Mutating a minibinder against NADH dehydrogenase assembly factor 3

The target was NADH dehydrogenase [ubiquinone] 1 alpha subcomplex assembly factor 3, from the canis group.

Target sequence: MDVTPIIYANQNVITGYGKGKFFINDNIYLGSHIIFPNKIISYLNLNISNLENIIELLDETLDIVLIGTGKDHIFLPNEVKDNFLKRGFNLEHMSTGAVCRTYNILLYEGRNVCAALISL

Starting binder sequence: MSEKDKKEMLKIVKKLIKIAKKNGEDELAKEAEKLYKVVKKGDSEEIMDQHRKVRKKIFKLMRKGPSSDIRALFFLINEFGEVRDKNQ

All structures and binding effects described here were computed, and none was observed in an experiment.

The first candidate carried His51Tyr, in the binder's third helix. The starting design, which served as the current lead, had no reliable placement on the target, so His51 had no known partner. Adding His51Tyr was predicted to make binding weaker. The mutant could not be placed either, so a larger aromatic ring here was not enough by itself.

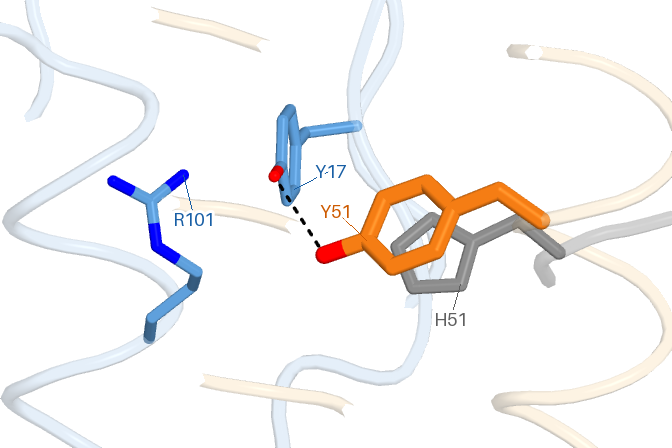
His51Tyr near target Tyr17 and Arg101, with the old side chain in gray, the new one in orange and target residues in blue. Only one of the repeated predictions is pictured each time, with dashes for its possible hydrogen bonds; the text follows the consensus of the predictions, so the two can differ.

Next came Phe74Asn+Asn78Leu, at two fourth-helix positions with no assignable contacts. Scoring the pair suggested poorer binding to the target. It moved a hydrophobic side chain one turn along the helix and left a polar one behind, but without a dependable complex neither mutation could be blamed.

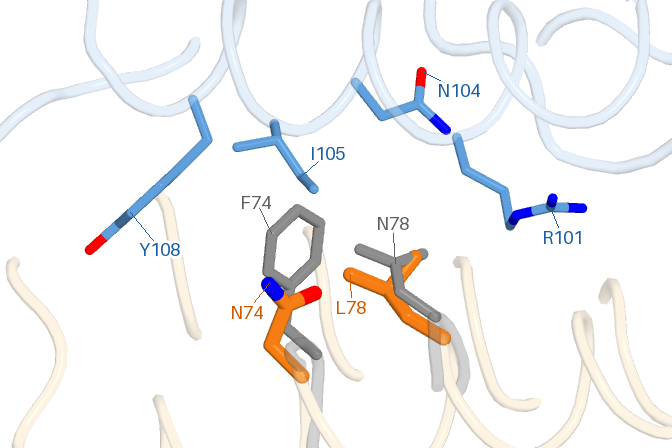
Phe74Asn+Asn78Leu beside target Arg101, Asn104, Ile105 and Tyr108.

Met62Ile+Arg63Trp changed two neighbors late in the third helix, whose partners were also unknown. Relative to the current lead, this made a poorer predicted binder. A branched side chain and a big ring offered stiffer hydrophobic surface, yet no convincing binding mode emerged.

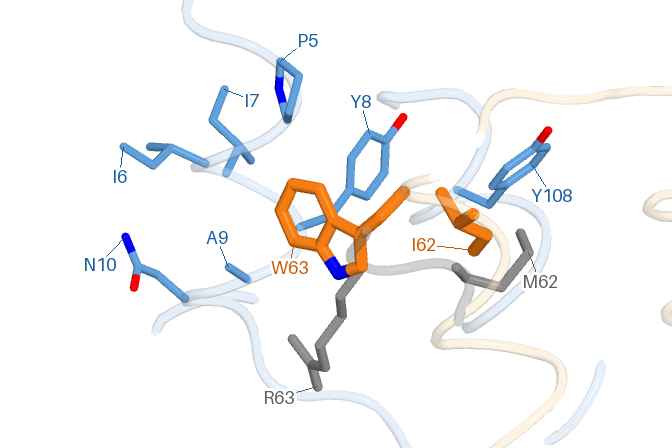
Met62Ile+Arg63Trp with target Pro5 through Asn10 and Tyr108.

Met48Thr+Phe74Tyr altered a hydrophobic residue on each of the third and fourth helices, neither with an established contact. Per the model, it probably impaired recognition of the target. Both mutations introduced a hydroxyl, which can be costly to bury without a partner, although the pose was too uncertain to confirm that explanation.

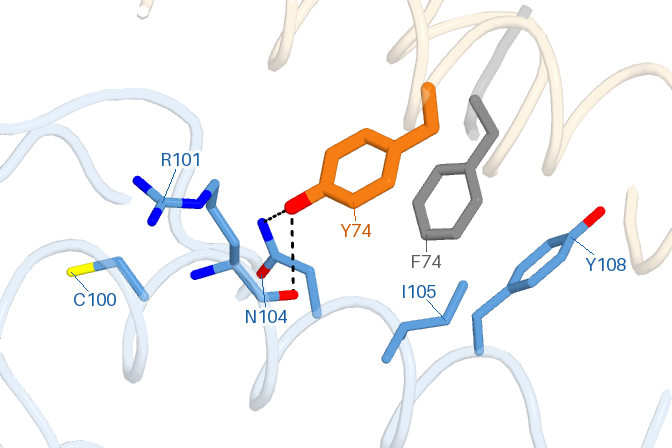
Phe74Tyr with target Arg101, Asn104, Ile105 and Tyr108.

Let's talk about Arg63Ala+Phe74Leu, which trimmed two large side chains whose roles were still unclear. It left predicted binding about the same, and the current lead was retained. The binder still had no settled position, so this tolerance said little about what either residue might do in a well-formed interface.

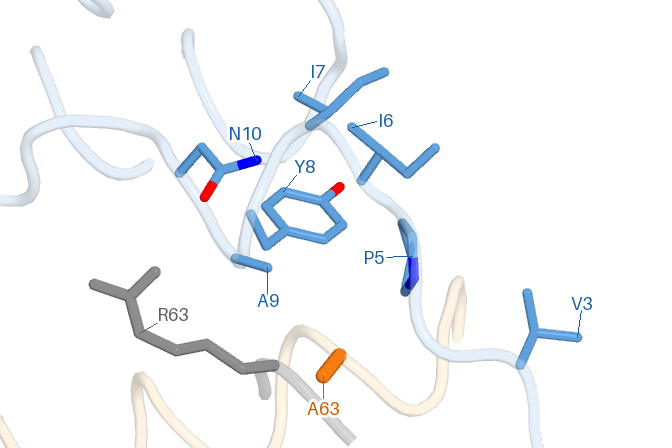
Arg63Ala near target Val3 and Pro5 through Asn10.

Lys56Phe+Arg63Tyr replaced two positive charges on the third helix, neither with a known partner, with aromatic rings. Adding them was expected to loosen binding. Rings can anchor an interface when they find a complementary surface, but no trustworthy pose showed these doing so.

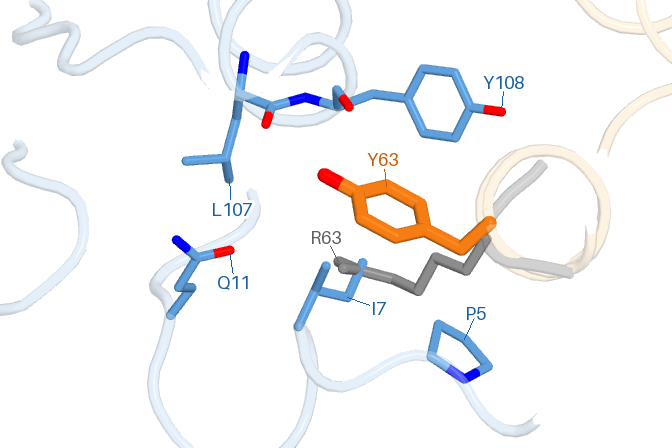
Arg63Tyr with target Pro5, Ile7, Gln11, Leu107 and Tyr108, the old binder laid onto the new pose.

The following candidate combined Met48Ile+Arg71Asn, on the third and fourth helices, again with no original contacts to go on. Scoring it pointed to weaker binding, and its placement stayed unresolved. Isoleucine is less adaptable than methionine and asparagine is a poor helix former, so either could have contributed.

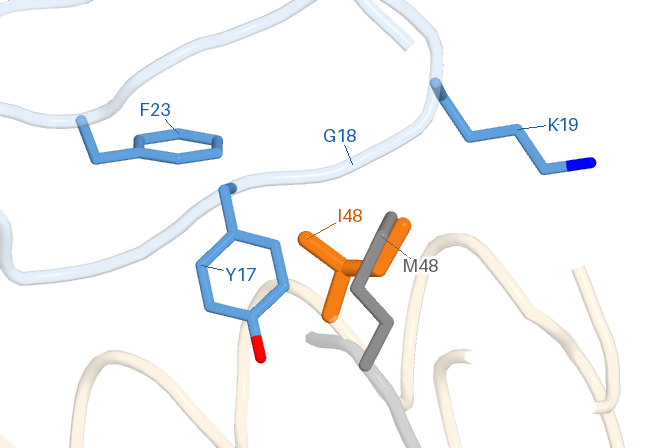
Met48Ile beside target Tyr17, Gly18, Lys19 and Phe23.

Arg55Lys+Phe59Tyr made conservative changes one turn apart on the third helix, where the old side chains had no defined partners. Compared with the current lead, it was modelled as a poorer binder. It kept a long cation at 55 and a ring at 59, and with no firm pose there were no contacts to explain the drop.

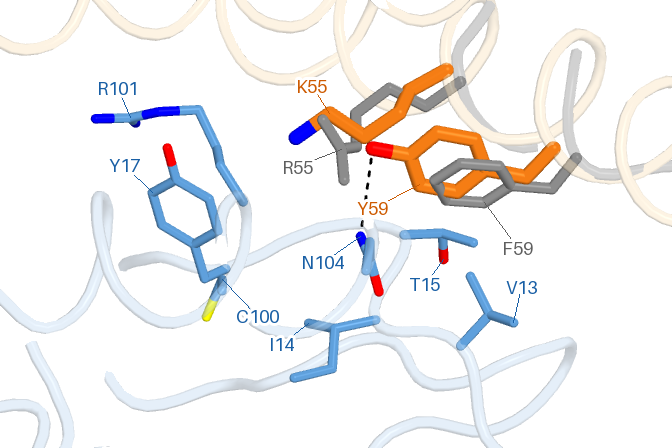
Arg55Lys+Phe59Tyr with target Val13 through Thr15, Tyr17, Arg101 and Asn104.

Arg63Ala+Arg71Asn removed two arginines, neither yet tied to any target residue. Per the model, this probably harmed recognition, and the complex remained uncertain. Arg63Ala had been neutral alongside Phe74Leu, while Arg71Asn had now appeared in two losing pairs. That cast some suspicion on the asparagine, though it was never tested alone.

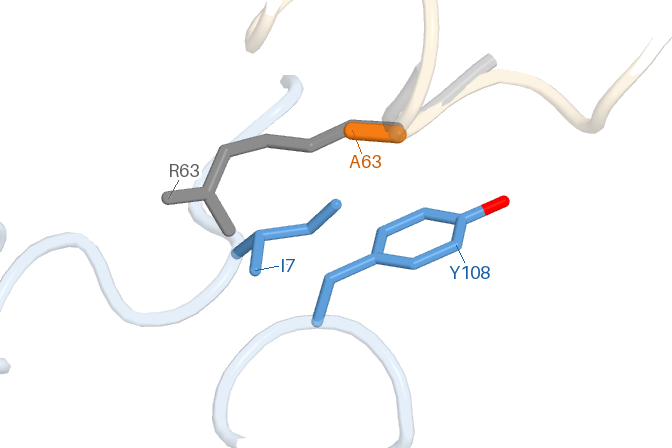
Arg63Ala with target Ile7 and Tyr108, the old binder laid onto the new pose.

Then there was Lys56Arg+Asp85Val, at third- and fourth-helix sites without identified contacts. It hurt predicted binding. The first mutation preserved a charge, while the second replaced an acid with a branched hydrophobic group that helices tend to disfavor. No credible pose was available to separate their effects.

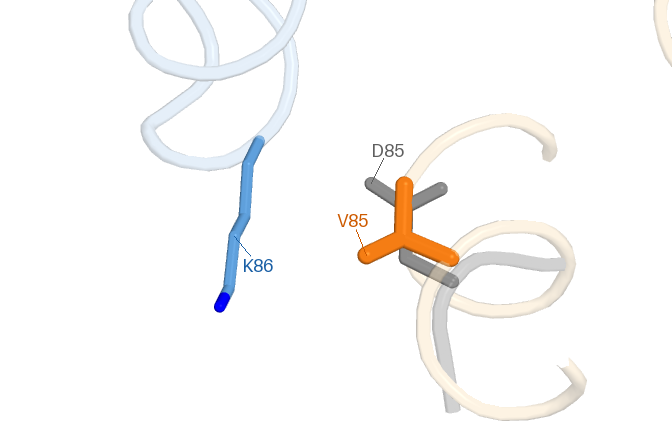
Asp85Val near target Lys86, the old binder laid onto the new pose.

Arg63Gln+Arg71Lys returned to the two arginines, whose partners remained unknown. Adding this pair was predicted to make little difference, so it was not carried forward. Both replacements were long, polar and comfortable in a helix, which might explain the tolerance, but the binder still failed to settle on the target.

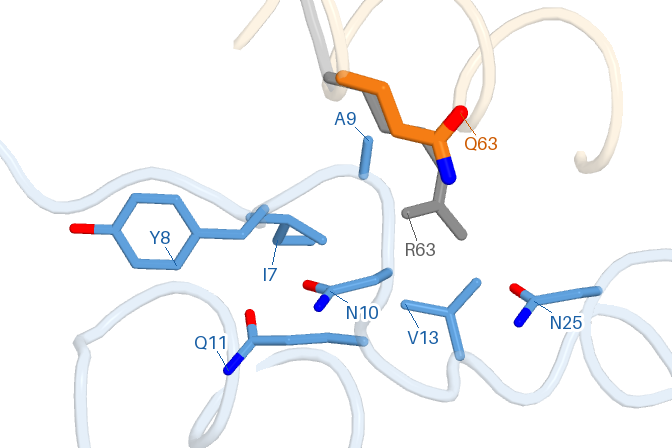
Arg63Gln with target Ile7 through Gln11, Val13 and Asn25.

Arg55Glu+Arg63Tyr reversed one charge on the third helix and exchanged another for a ring, with no contacts established for either arginine. Scoring suggested poorer binding, again without a reliable complex. Every candidate with an aromatic residue at 63 had lost ground, although each carried a second mutation too.

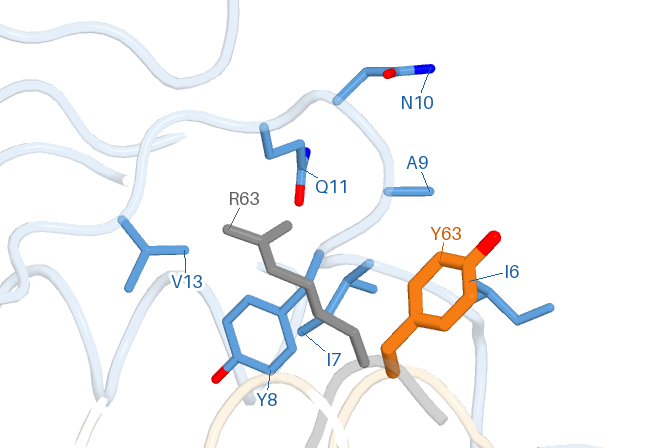
Arg63Tyr alongside target Ile6 through Gln11 and Val13.

Met48Leu+Arg52Lys changed adjacent turns of the third helix, where neither original residue could be assigned a partner. Against the current lead, the candidate came out as a weaker predicted binder. The swaps preserved hydrophobicity and charge, and the uncertain structure offered no reason for the decline.

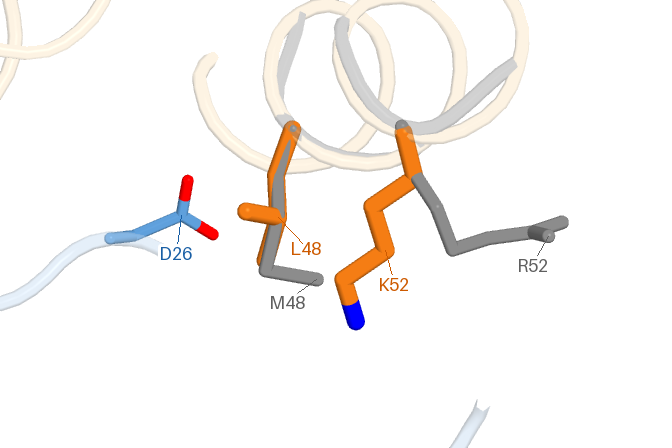
Met48Leu+Arg52Lys with target Asp26, the old binder laid onto the new pose.

Lys56Asp+Phe59Tyr put an acid and a hydroxyl on the third helix, at positions that still had no mapped contacts. By the model's account, it probably impaired recognition. No dependable pose appeared. All three replacements for Lys56 and both appearances of Tyr59 had come in losing pairs, leaving their individual costs unknown.

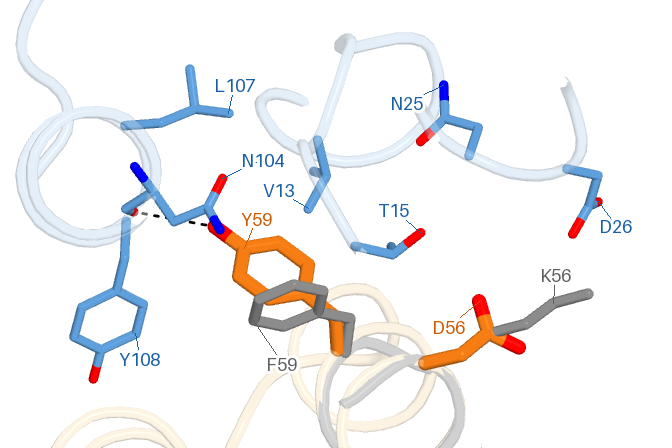
Lys56Asp+Phe59Tyr with target Val13, Thr15, Asp26, Asn104 and Tyr108.

Consider Glu45Asp+Phe59Leu, which shrank two third-helix side chains that had no known contacts. It helped predicted binding and became the current lead. The binder now had a confident pose, with its Asp45 forming a salt bridge to target Lys19 and its Leu59 resting against target Val13 and Thr15. Leucine may have fitted these small, branched residues better than a rigid ring, while the acid secured the other end of the helix. Because the mutations arrived together, neither could take sole credit.

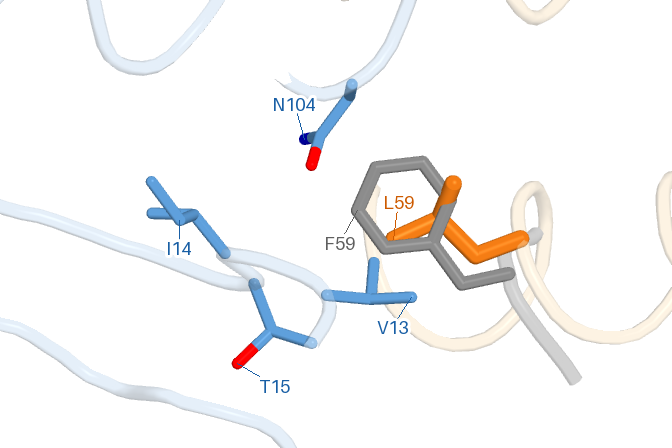
Phe59Leu with target Val13, Ile14, Thr15 and Asn104.

On that background came Arg52Met. The third-helix arginine had lain against Gly16 and Phe23, both in target strands. Adding methionine was predicted to weaken binding, and the mutation was dropped. The well-defined pose disappeared with it. Methionine kept a long, flexible chain but lacked the flat, polar tip, so the site may have needed more than hydrophobic contact, though the arginine had shown no hydrogen bond or salt bridge to prove it.

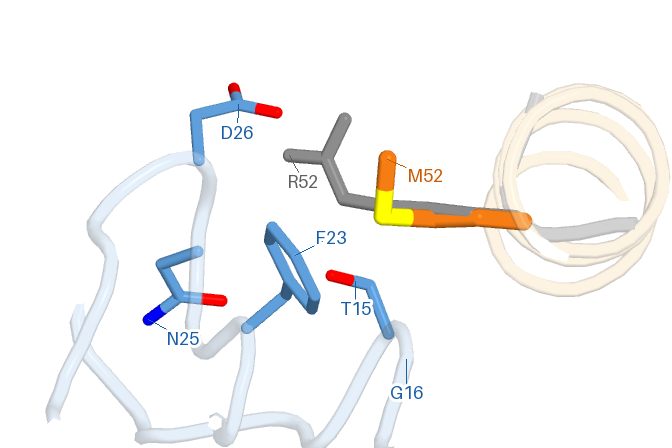
Arg52Met with target Thr15, Gly16, Phe23, Asn25 and Asp26.

Arg55Ser shortened a residue in the middle of the third helix that had packed against target Thr15. Scoring it suggested much better binding, and it joined Asp45 and Leu59 in the current lead. The serine only grazed Thr15, so new contacts did not explain the large gain. More likely, removing a bulky side chain let the helix sit more comfortably against the target strand, or spared it a positive charge near target Arg101. Relief of crowding would also fit the earlier lysine and glutamate variants, both of which kept a long side chain here.

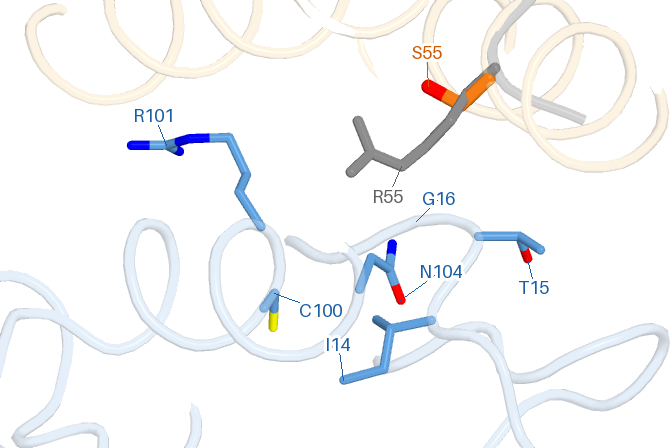
Arg55Ser with target Ile14 through Gly16, Cys100, Arg101 and Asn104.

His51Tyr+Arg52His changed two neighbors on the same helix. His51 had made no lasting contact with the target, while Arg52 lay against target Gly16 and Phe23. Relative to the current lead, the pair made a better predicted binder, and both mutations were kept. Binder Tyr51 packed on target Gly16 and Tyr17, and binder His52 retained the Phe23 contact while hydrogen bonding to Thr15. The binder's Ser55 also now packed on Thr15 and hydrogen bonded to its backbone.

Glycine leaves a strand's surface open, which plausibly suited the tyrosine ring, and histidine supplied a flat, polar group that methionine had lacked. His51Tyr alone had fared worse in the starting design, so any benefit from it apparently depended on His52 or the mutations already adopted.

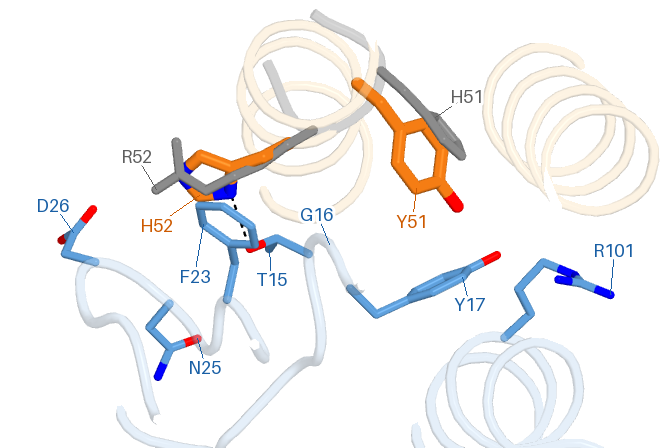
His51Tyr+Arg52His with target Thr15, Gly16, Tyr17, Phe23, Asp26 and Arg101.

That candidate was the best overall. It carried Glu45Asp+His51Tyr+Arg52His+Arg55Ser+Phe59Leu, had a confidently modelled interface and was predicted to bind far better than the starting design.

Final binder sequence: MSEKDKKEMLKIVKKLIKIAKKNGEDELAKEAEKLYKVVKKGDSDEIMDQYHKVSKKILKLMRKGPSSDIRALFFLINEFGEVRDKNQ

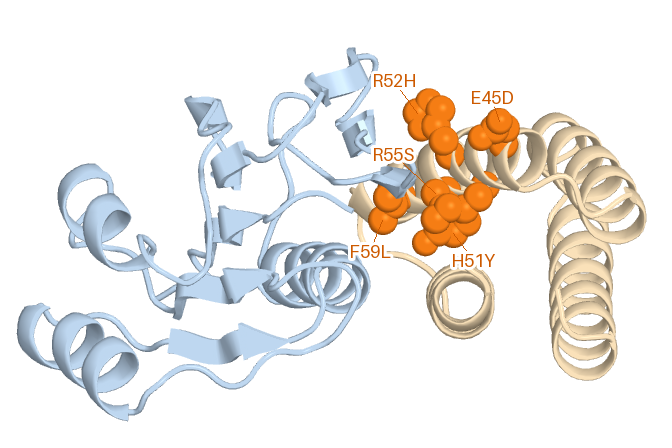
The whole final complex, with the target in pale blue, the binder in pale orange and the side chains that differ from the start as orange spheres.

The predictions favored a binder whose third helix lay along the target from Val13 to Lys19. At one end, binder Ser44 and Asp45 offered a hydrogen bond and a salt bridge to target Lys19, while hydrophobic Met48 covered target Tyr17 through Lys19 and Phe23. In the middle, the preferred combination was an aromatic ring at 51, a compact polar ring at 52 and a small side chain at 55, the clearest single gain. Binder Lys56 touched target Thr15 and paired its positive charge with target Asp26. Further along, aliphatic Leu59 bridged target Val13, Thr15, Asn104 and Tyr108, with its backbone hydrogen bonding to that tyrosine. Binder Met62 also met Tyr108, and binder Arg63 lay on target Ile7 and Ala9.

The fourth helix supplied the rest of the modelled interface, though no mutation isolated its contributions. Binder Phe74 presented a hydrophobic face to target Asn104, Ile105 and Tyr108, and binder Asn78 leaned on target Arg101. Acidic Asp85 formed a salt bridge with that arginine and a hydrogen bond with target Tyr17. Binder Arg84 and the terminal Gln88 added backbone-mediated hydrogen bonds to target Tyr17 and Lys71, respectively.

The predictions argued most directly against arginine at binder position 55 and methionine at 52. Rings at 59 or 63, asparagine at 71 and replacements for Met48 or Lys56 also looked unpromising, but that evidence came from paired mutations, mostly in binders without a settled pose. Overall, they favored a close fit around target Thr15 and Gly16, with polar groups placed to hydrogen bond there, hydrophobic packing on either side and complementary charges at the edges.